# Designing a nanobody against ExoI

The target is the succinoglycan biosynthesis protein ExoI from Rhodobacterales, or possibly one domain of it.

Target sequence: MKRILTAASFILATTALAGGTYVRDADTIVVDGTPVRLNGVDAPELGTRSGRNAKRWMVNYLRGKTVTCDLNGERTYDRWVGVCYADGQDVGAAVIAAGHALDCPRYSGGRYRKLETAAAKSRLKRAGYCR

Starting nanobody, numbered sequentially along the chain: QVQLQESGGGLVQAGGSLRLSCTYSGQTSSILAMGWFRQAPGKERETVATIILYSDRTQYADAVKGRFTISRDNAKDTVYLEMNSLKPEDTAVYYCASSRVTSDGRLQWNWGQGTQVTVSS

All structures and changes in binding described here are predictions, not measurements.

## 1. Positions 29 and 31

Changing the binder's CDR1, Ser29 to Met and Ile31 to Leu, is predicted to weaken binding. Neither this design nor the start docks reliably, so contacts cannot explain the difference. The start remains the running best.

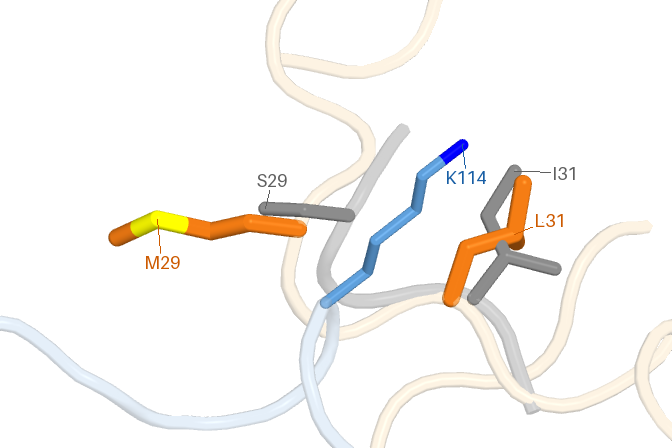
Ser29 to Met and Ile31 to Leu with target Lys114; in close-ups, old side chains are gray, new ones orange and target residues blue. These views use one predicted model apiece and draw its polar contacts as dashes; the text follows the consensus of the predictions, so the two can differ.

## 2. Positions 29, 57 and 105

With Ser29 to Asn, Arg57 to Met and Gly105 to Ser, one in each CDR, computed binding goes down. The binder's placement is still uncertain, no edit can be singled out, and all are dropped.

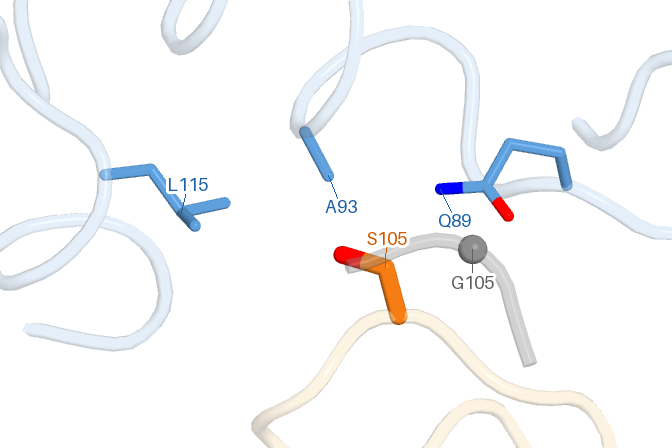
Gly105 to Ser with target Gln89, Ala93 and Leu115, the old binder laid onto the new pose.

## 3. Positions 32 and 54

Leu32 to Ile in CDR1 and Tyr54 to Asp in CDR2 are predicted to impair binding. An aromatic ring gives way to a small acid, but there is no trustworthy interface in which to judge that. The start stands.

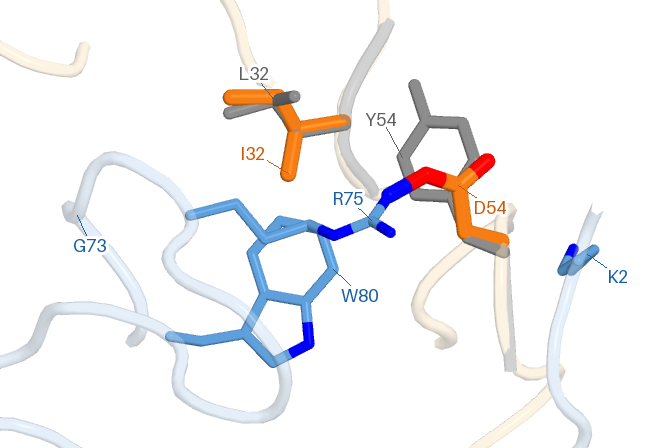
Leu32 to Ile and Tyr54 to Asp with target Lys2, Arg75 and Trp80, the old binder laid onto the new pose.

## 4. Position 106

Arg106 to Ile in CDR3 is predicted to strengthen binding, and this design becomes the running best. The nanobody now adopts a defined pose, yet Ile106 makes no lasting contact with the target. The benefit may be indirect, with a compact, uncharged side chain helping the loop settle.

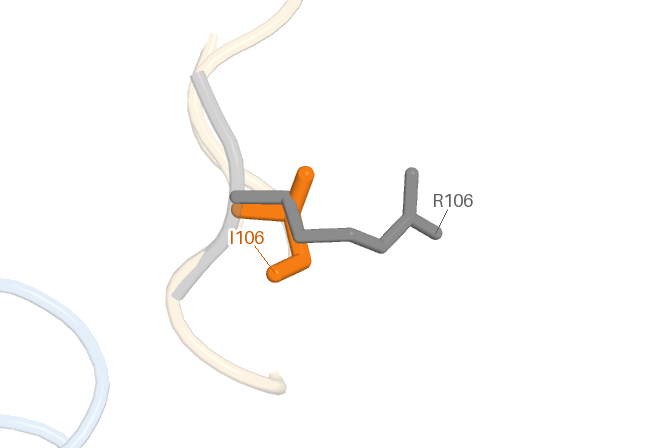
Arg106 to Ile, with no target residue close enough to draw.

## 5. Positions 29 and 107

Computed binding goes down sharply with Ser29 to Thr and Leu107 to Phe. Ser29 only grazed target Lys114 and Leu115, while Leu107 in CDR3 lay against target Gln89. The defined pose is now lost. A rigid ring may be too bulky there, though the edits are not separated. Neither is kept.

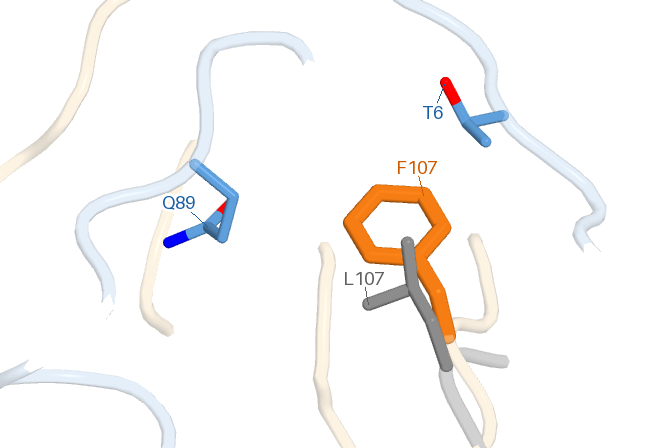
Leu107 to Phe with target Thr6 and Gln89.

## 6. Positions 32, 54 and 105

Leu32 to Ser, Tyr54 to Asn and Gly105 to Ser are predicted to weaken binding greatly. In the running best, Leu32 covers target Ala93, Ala94 and Leu115, Tyr54 also meets Leu115, and Gly105 skims the helix carrying target Trp57 and Tyr61. The new design has no reliable pose, plausibly because small polar groups cover that hydrophobic surface poorly. It is set aside.

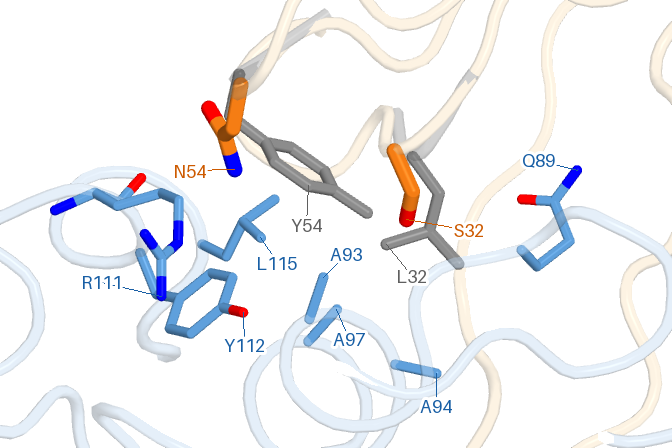
Leu32 to Ser and Tyr54 to Asn laid onto the earlier pose, with target residues including Ala93, Ala94 and Leu115.

## 7. Position 102

Thr102 to Asp in CDR3 is predicted to impair binding and is not kept. The backbone of Thr102 was hydrogen-bonded to target Trp57, and with Asp the docking becomes uncertain. Asp has the same backbone atoms, so its charge or its effect on loop shape is the likelier cause.

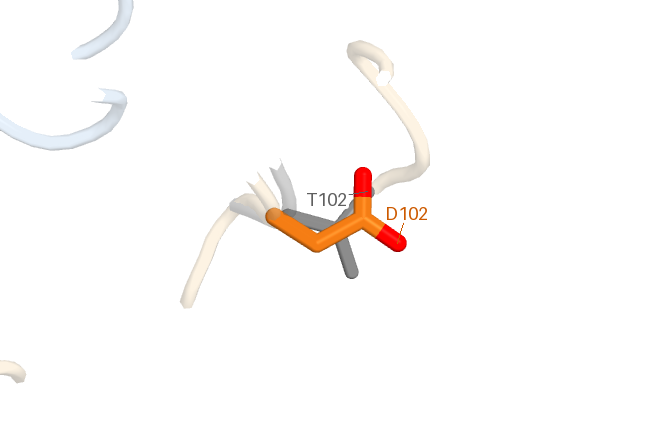
Thr102 to Asp, with no target residue close enough to draw.

## 8. Positions 57 and 100

With Arg57 to Lys in CDR2 and Arg100 to Ile in CDR3, computed binding goes up substantially. Lys57 preserves the salt bridge to target Asp70 and the contact with Tyr85, and also packs against Asp70. Position 100 has no persistent contact before or after.

The pose shifts: binder Thr50 meets target Gly88, and binder Tyr54 and Gln59 hydrogen-bond to target Asp90 and Thr68, respectively. Leu32 leaves its hydrophobic patch. Neither edit can take sole credit, and both enter the running best.

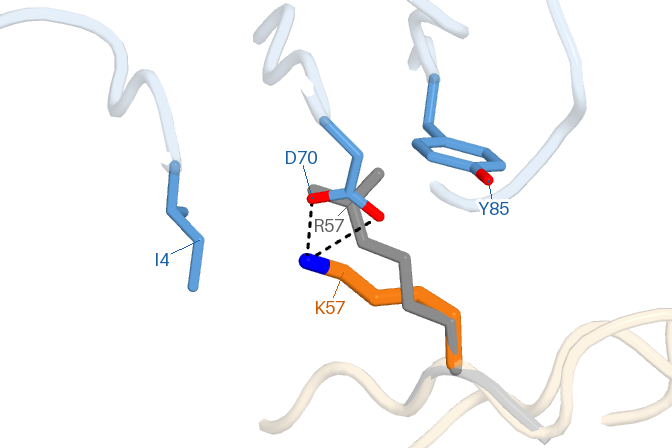
Arg57 to Lys with target Ile4, Asp70 and Tyr85, the old binder laid onto the new pose.

## 9. Positions 57 and 107

Lys57 to Arg with Leu107 to Phe is predicted to impair binding severely, and both are dropped. Lys57 paired with target Asp70, and Leu107 nestled against target Gln89, Ala93 and Ala94, but no dependable pose survives. Arg57 has already supported a pose, whereas both Phe107 designs lack one, so suspicion falls on the ring.

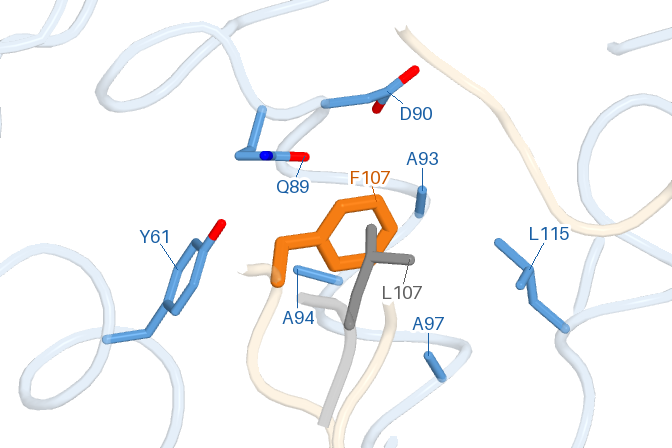
Leu107 to Phe with target residues including Tyr61, Gln89, Ala93 and Ala94.

## 10. Positions 30 and 57

Ser30 to Ile in CDR1 with Lys57 to Arg is predicted to improve binding, giving a new running best. Ser30 had no regular partner, while Ile30 brushes target Lys114 and Leu115. Arg57 retains the Asp70 salt bridge and Tyr85 packing, and its guanidinium can offer more hydrogen bonds than an amine. It gains one to target Thr68 as binder Gln59 loses its own. This further implicates Phe107 in design 9.

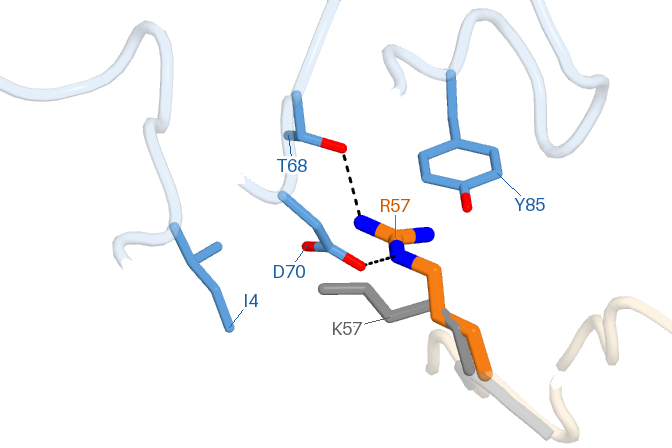
Lys57 to Arg with target Ile4, Thr68, Asp70 and Tyr85.

## 11. Positions 33 and 107

Computed binding goes down with Ala33 to Gly in CDR1 and Leu107 to Val. Gly33, like Ala33, only grazes target Gln89. As the pose shifts, Val107 trades target Gln89, Ala93 and Ala94 for Trp57 and Tyr61.

Binder Leu32 regains target Ala94 and Ile52 meets target Asp90, but the backbone hydrogen bonds from binder Gly105 to target Ala98 and binder Gln108 to target Gln89 disappear. The losses apparently outweigh the gains, and the running best is unchanged.

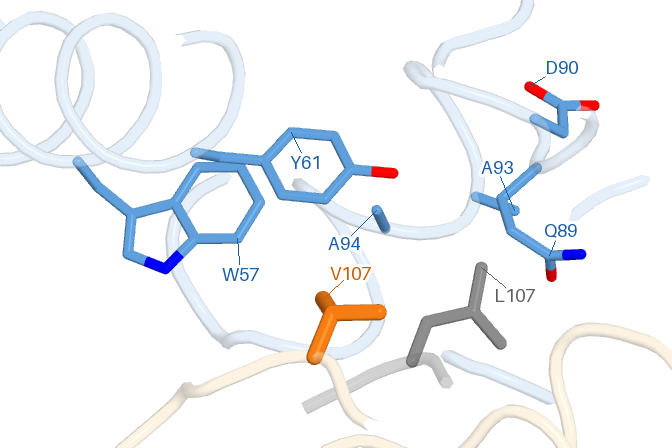
Leu107 to Val with target residues including Trp57, Tyr61, Gln89 and Ala94.

## 12. Positions 33, 52 and 107

Ala33 to Gly and Leu107 to Val, now joined by Ile52 to Ser in CDR2, are predicted to strengthen binding. All three enter the running best. Val107 again lies against target Trp57 and Tyr61, Ser52 keeps the contact with target Tyr85, and the Gly33 backbone now hydrogen-bonds to target Gln89. In the shifted pose, binder Ile30 reaches target Ala97 and Leu32 covers Ala93 and Ala94, although Tyr54 lets go of target Asp90 and Arg111.

Only Ser52 distinguishes this from design 11, so it makes the difference in this background. Its smaller size may let the binder seat more closely.

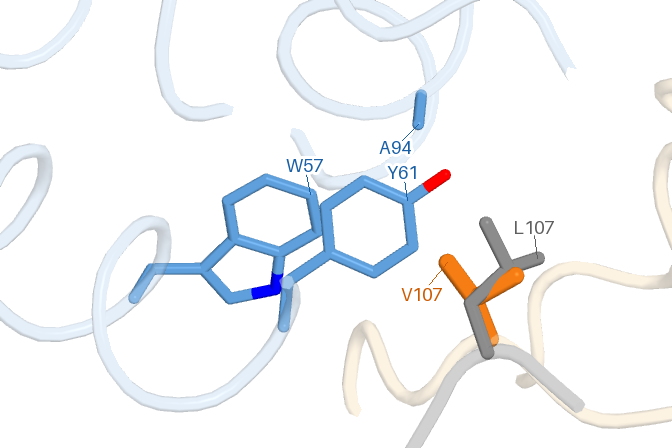
Leu107 to Val with target Trp57, Tyr61 and Ala94, the old binder laid onto the new pose.

## 13. Positions 33 and 107

With Gly33 to Ser and Val107 to Leu, computed binding goes down steeply. Ser33 still hydrogen-bonds to target Gln89, but the backbone bond is gone. Leu107 keeps target Tyr61 and exchanges Trp57 for Ala94. Binder Thr50 gains target Gly88, while Ser52 loses Tyr85 and Ile30 loses Ala97. The larger side chains may disturb a close fit, and neither is kept.

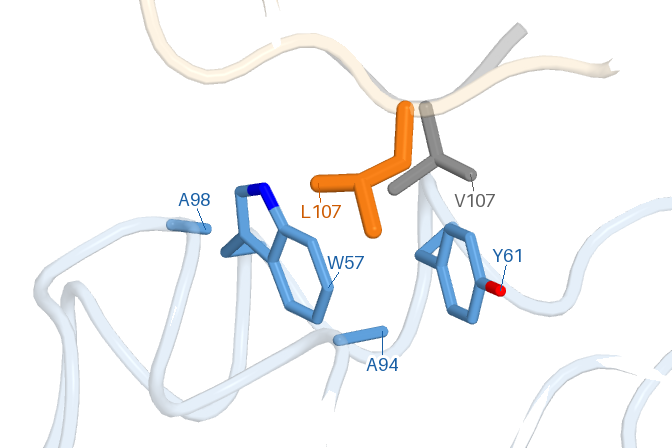
Val107 to Leu with target Trp57, Tyr61, Ala94 and Ala98.

## 14. Positions 50, 57 and 99

Thr50 to Ser, Arg57 to Glu and Ser99 to Pro are predicted to weaken binding markedly. Ser50 loses a faint contact with the target's Asp87–Gln89 loop, while Pro99 in CDR3 still touches Gln89. Glu57 abandons target Asp70 and Tyr85 for a salt bridge with Arg111, and the shifted pose loses the Gly33 hydrogen bond. Repulsion from Asp70 is a plausible, though not isolated, cause. The running best stays.

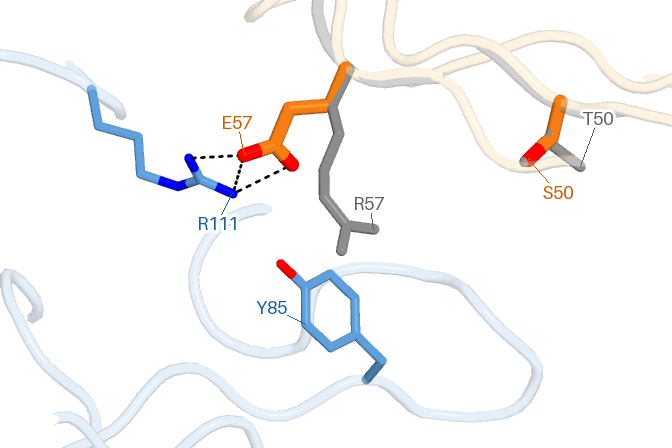
Arg57 to Glu and Thr50 to Ser with target Tyr85 and Arg111, the old binder laid onto the new pose.

## 15. Positions 32, 52 and 54

Computed binding goes down a long way with Leu32 to Tyr, Ser52 to Asp and Tyr54 to Asp. The old residues touched target Ala93 and Ala94, Tyr85, and Leu115, respectively, and the new design cannot be placed reliably. Tyr32 may crowd the alanines, and the acids may suit neither the nonpolar surface nor nearby target Asp90. All are discarded.

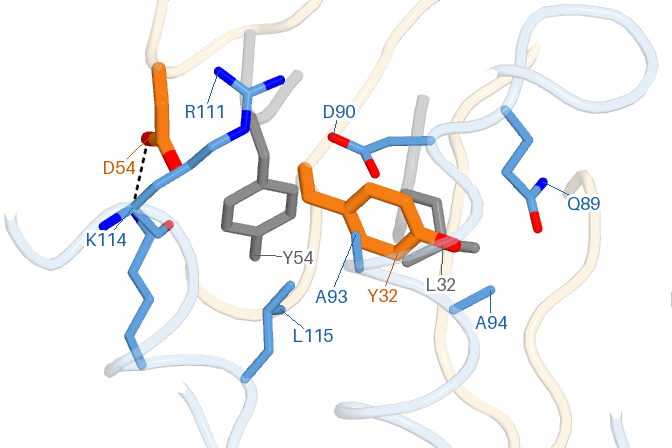
Leu32 to Tyr and Tyr54 to Asp with target residues including Asp90, Ala93, Ala94 and Leu115.

## 16. Positions 53 and 57

Leu53 to Phe and Arg57 to Trp, both in CDR2, are predicted to improve binding and are kept. Position 53 makes no consistent contact either way. The binder's new Trp57 gives up the salt bridge but still lies against target Asp70 and Tyr85, and the backbone of binder Ile51 gains a hydrogen bond to target Gln89. The broad indole may compensate for the lost charge, though Phe53 could contribute indirectly.

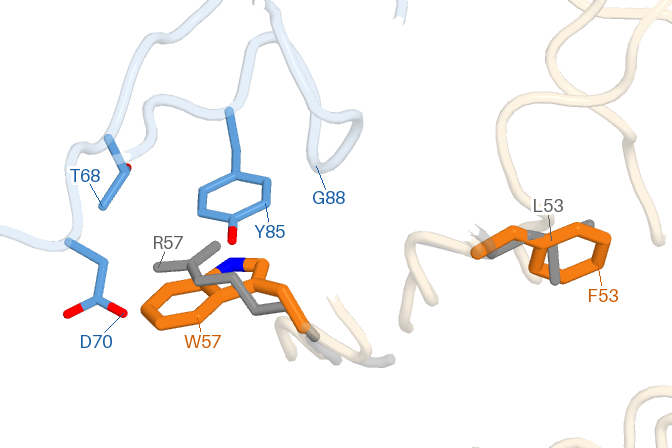
Arg57 to Trp and Leu53 to Phe with target Thr68, Asp70, Tyr85 and Gly88.

## The overall best design

Design 16 is the best overall, with a confidently modelled interface and much stronger predicted binding than the start. It carries Ser30 to Ile, Ala33 to Gly, Ile52 to Ser, Leu53 to Phe, Arg57 to Trp, Arg100 to Ile, Arg106 to Ile and Leu107 to Val.

Final sequence: QVQLQESGGGLVQAGGSLRLSCTYSGQTSIILGMGWFRQAPGKERETVATISFYSDWTQYADAVKGRFTISRDNAKDTVYLEMNSLKPEDTAVYYCASSIVTSDGIVQWNWGQGTQVTVSS

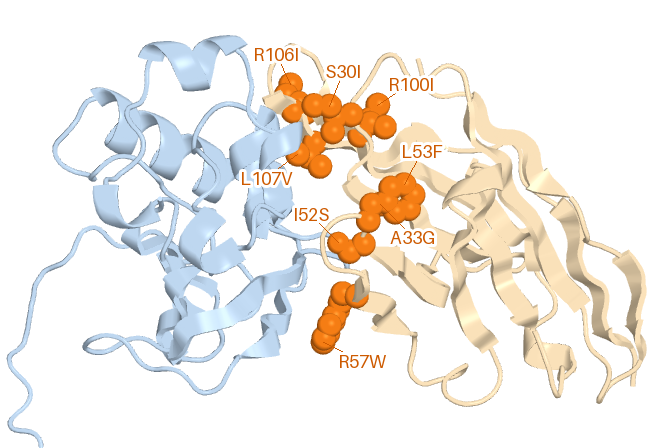
The final complex, target pale blue and binder pale orange, with side chains that differ from the start as orange spheres.

## What this target wants from a binder

The predictions favor hydrophobic cover for the target's helices: binder Leu32 on Ala93 and Ala94, Tyr54 on Ala93 and Leu115, Val101 on Ala97 and Ala98, and Val107 on Trp57 and Tyr61. The backbone of binder Gly105 also hydrogen-bonds to target Trp57.

Around target Gln89, they favor a close fit, with backbone hydrogen bonds from binder Gly33 and Ile51 and packing from Ser99 and Trp109. Small binder residues suit 33 and 52 in combination. Binder Ser52 and Ser55 touch target Tyr85, and Ser55 hydrogen-bonds to target Asp90. Binder position 57 appears to need a large side chain across target Asp70 and Tyr85, either basic or aromatic. Away from direct contact, Ile is favored over Arg at binder 106, and possibly at 100.

The predictions disfavor Asp at binder 102. On evidence from combined edits only, they also argue against Phe at 107, acids at 52, 54 or 57, replacing Leu32 or Tyr54, and enlarging Gly33 and Val107 in the final pose.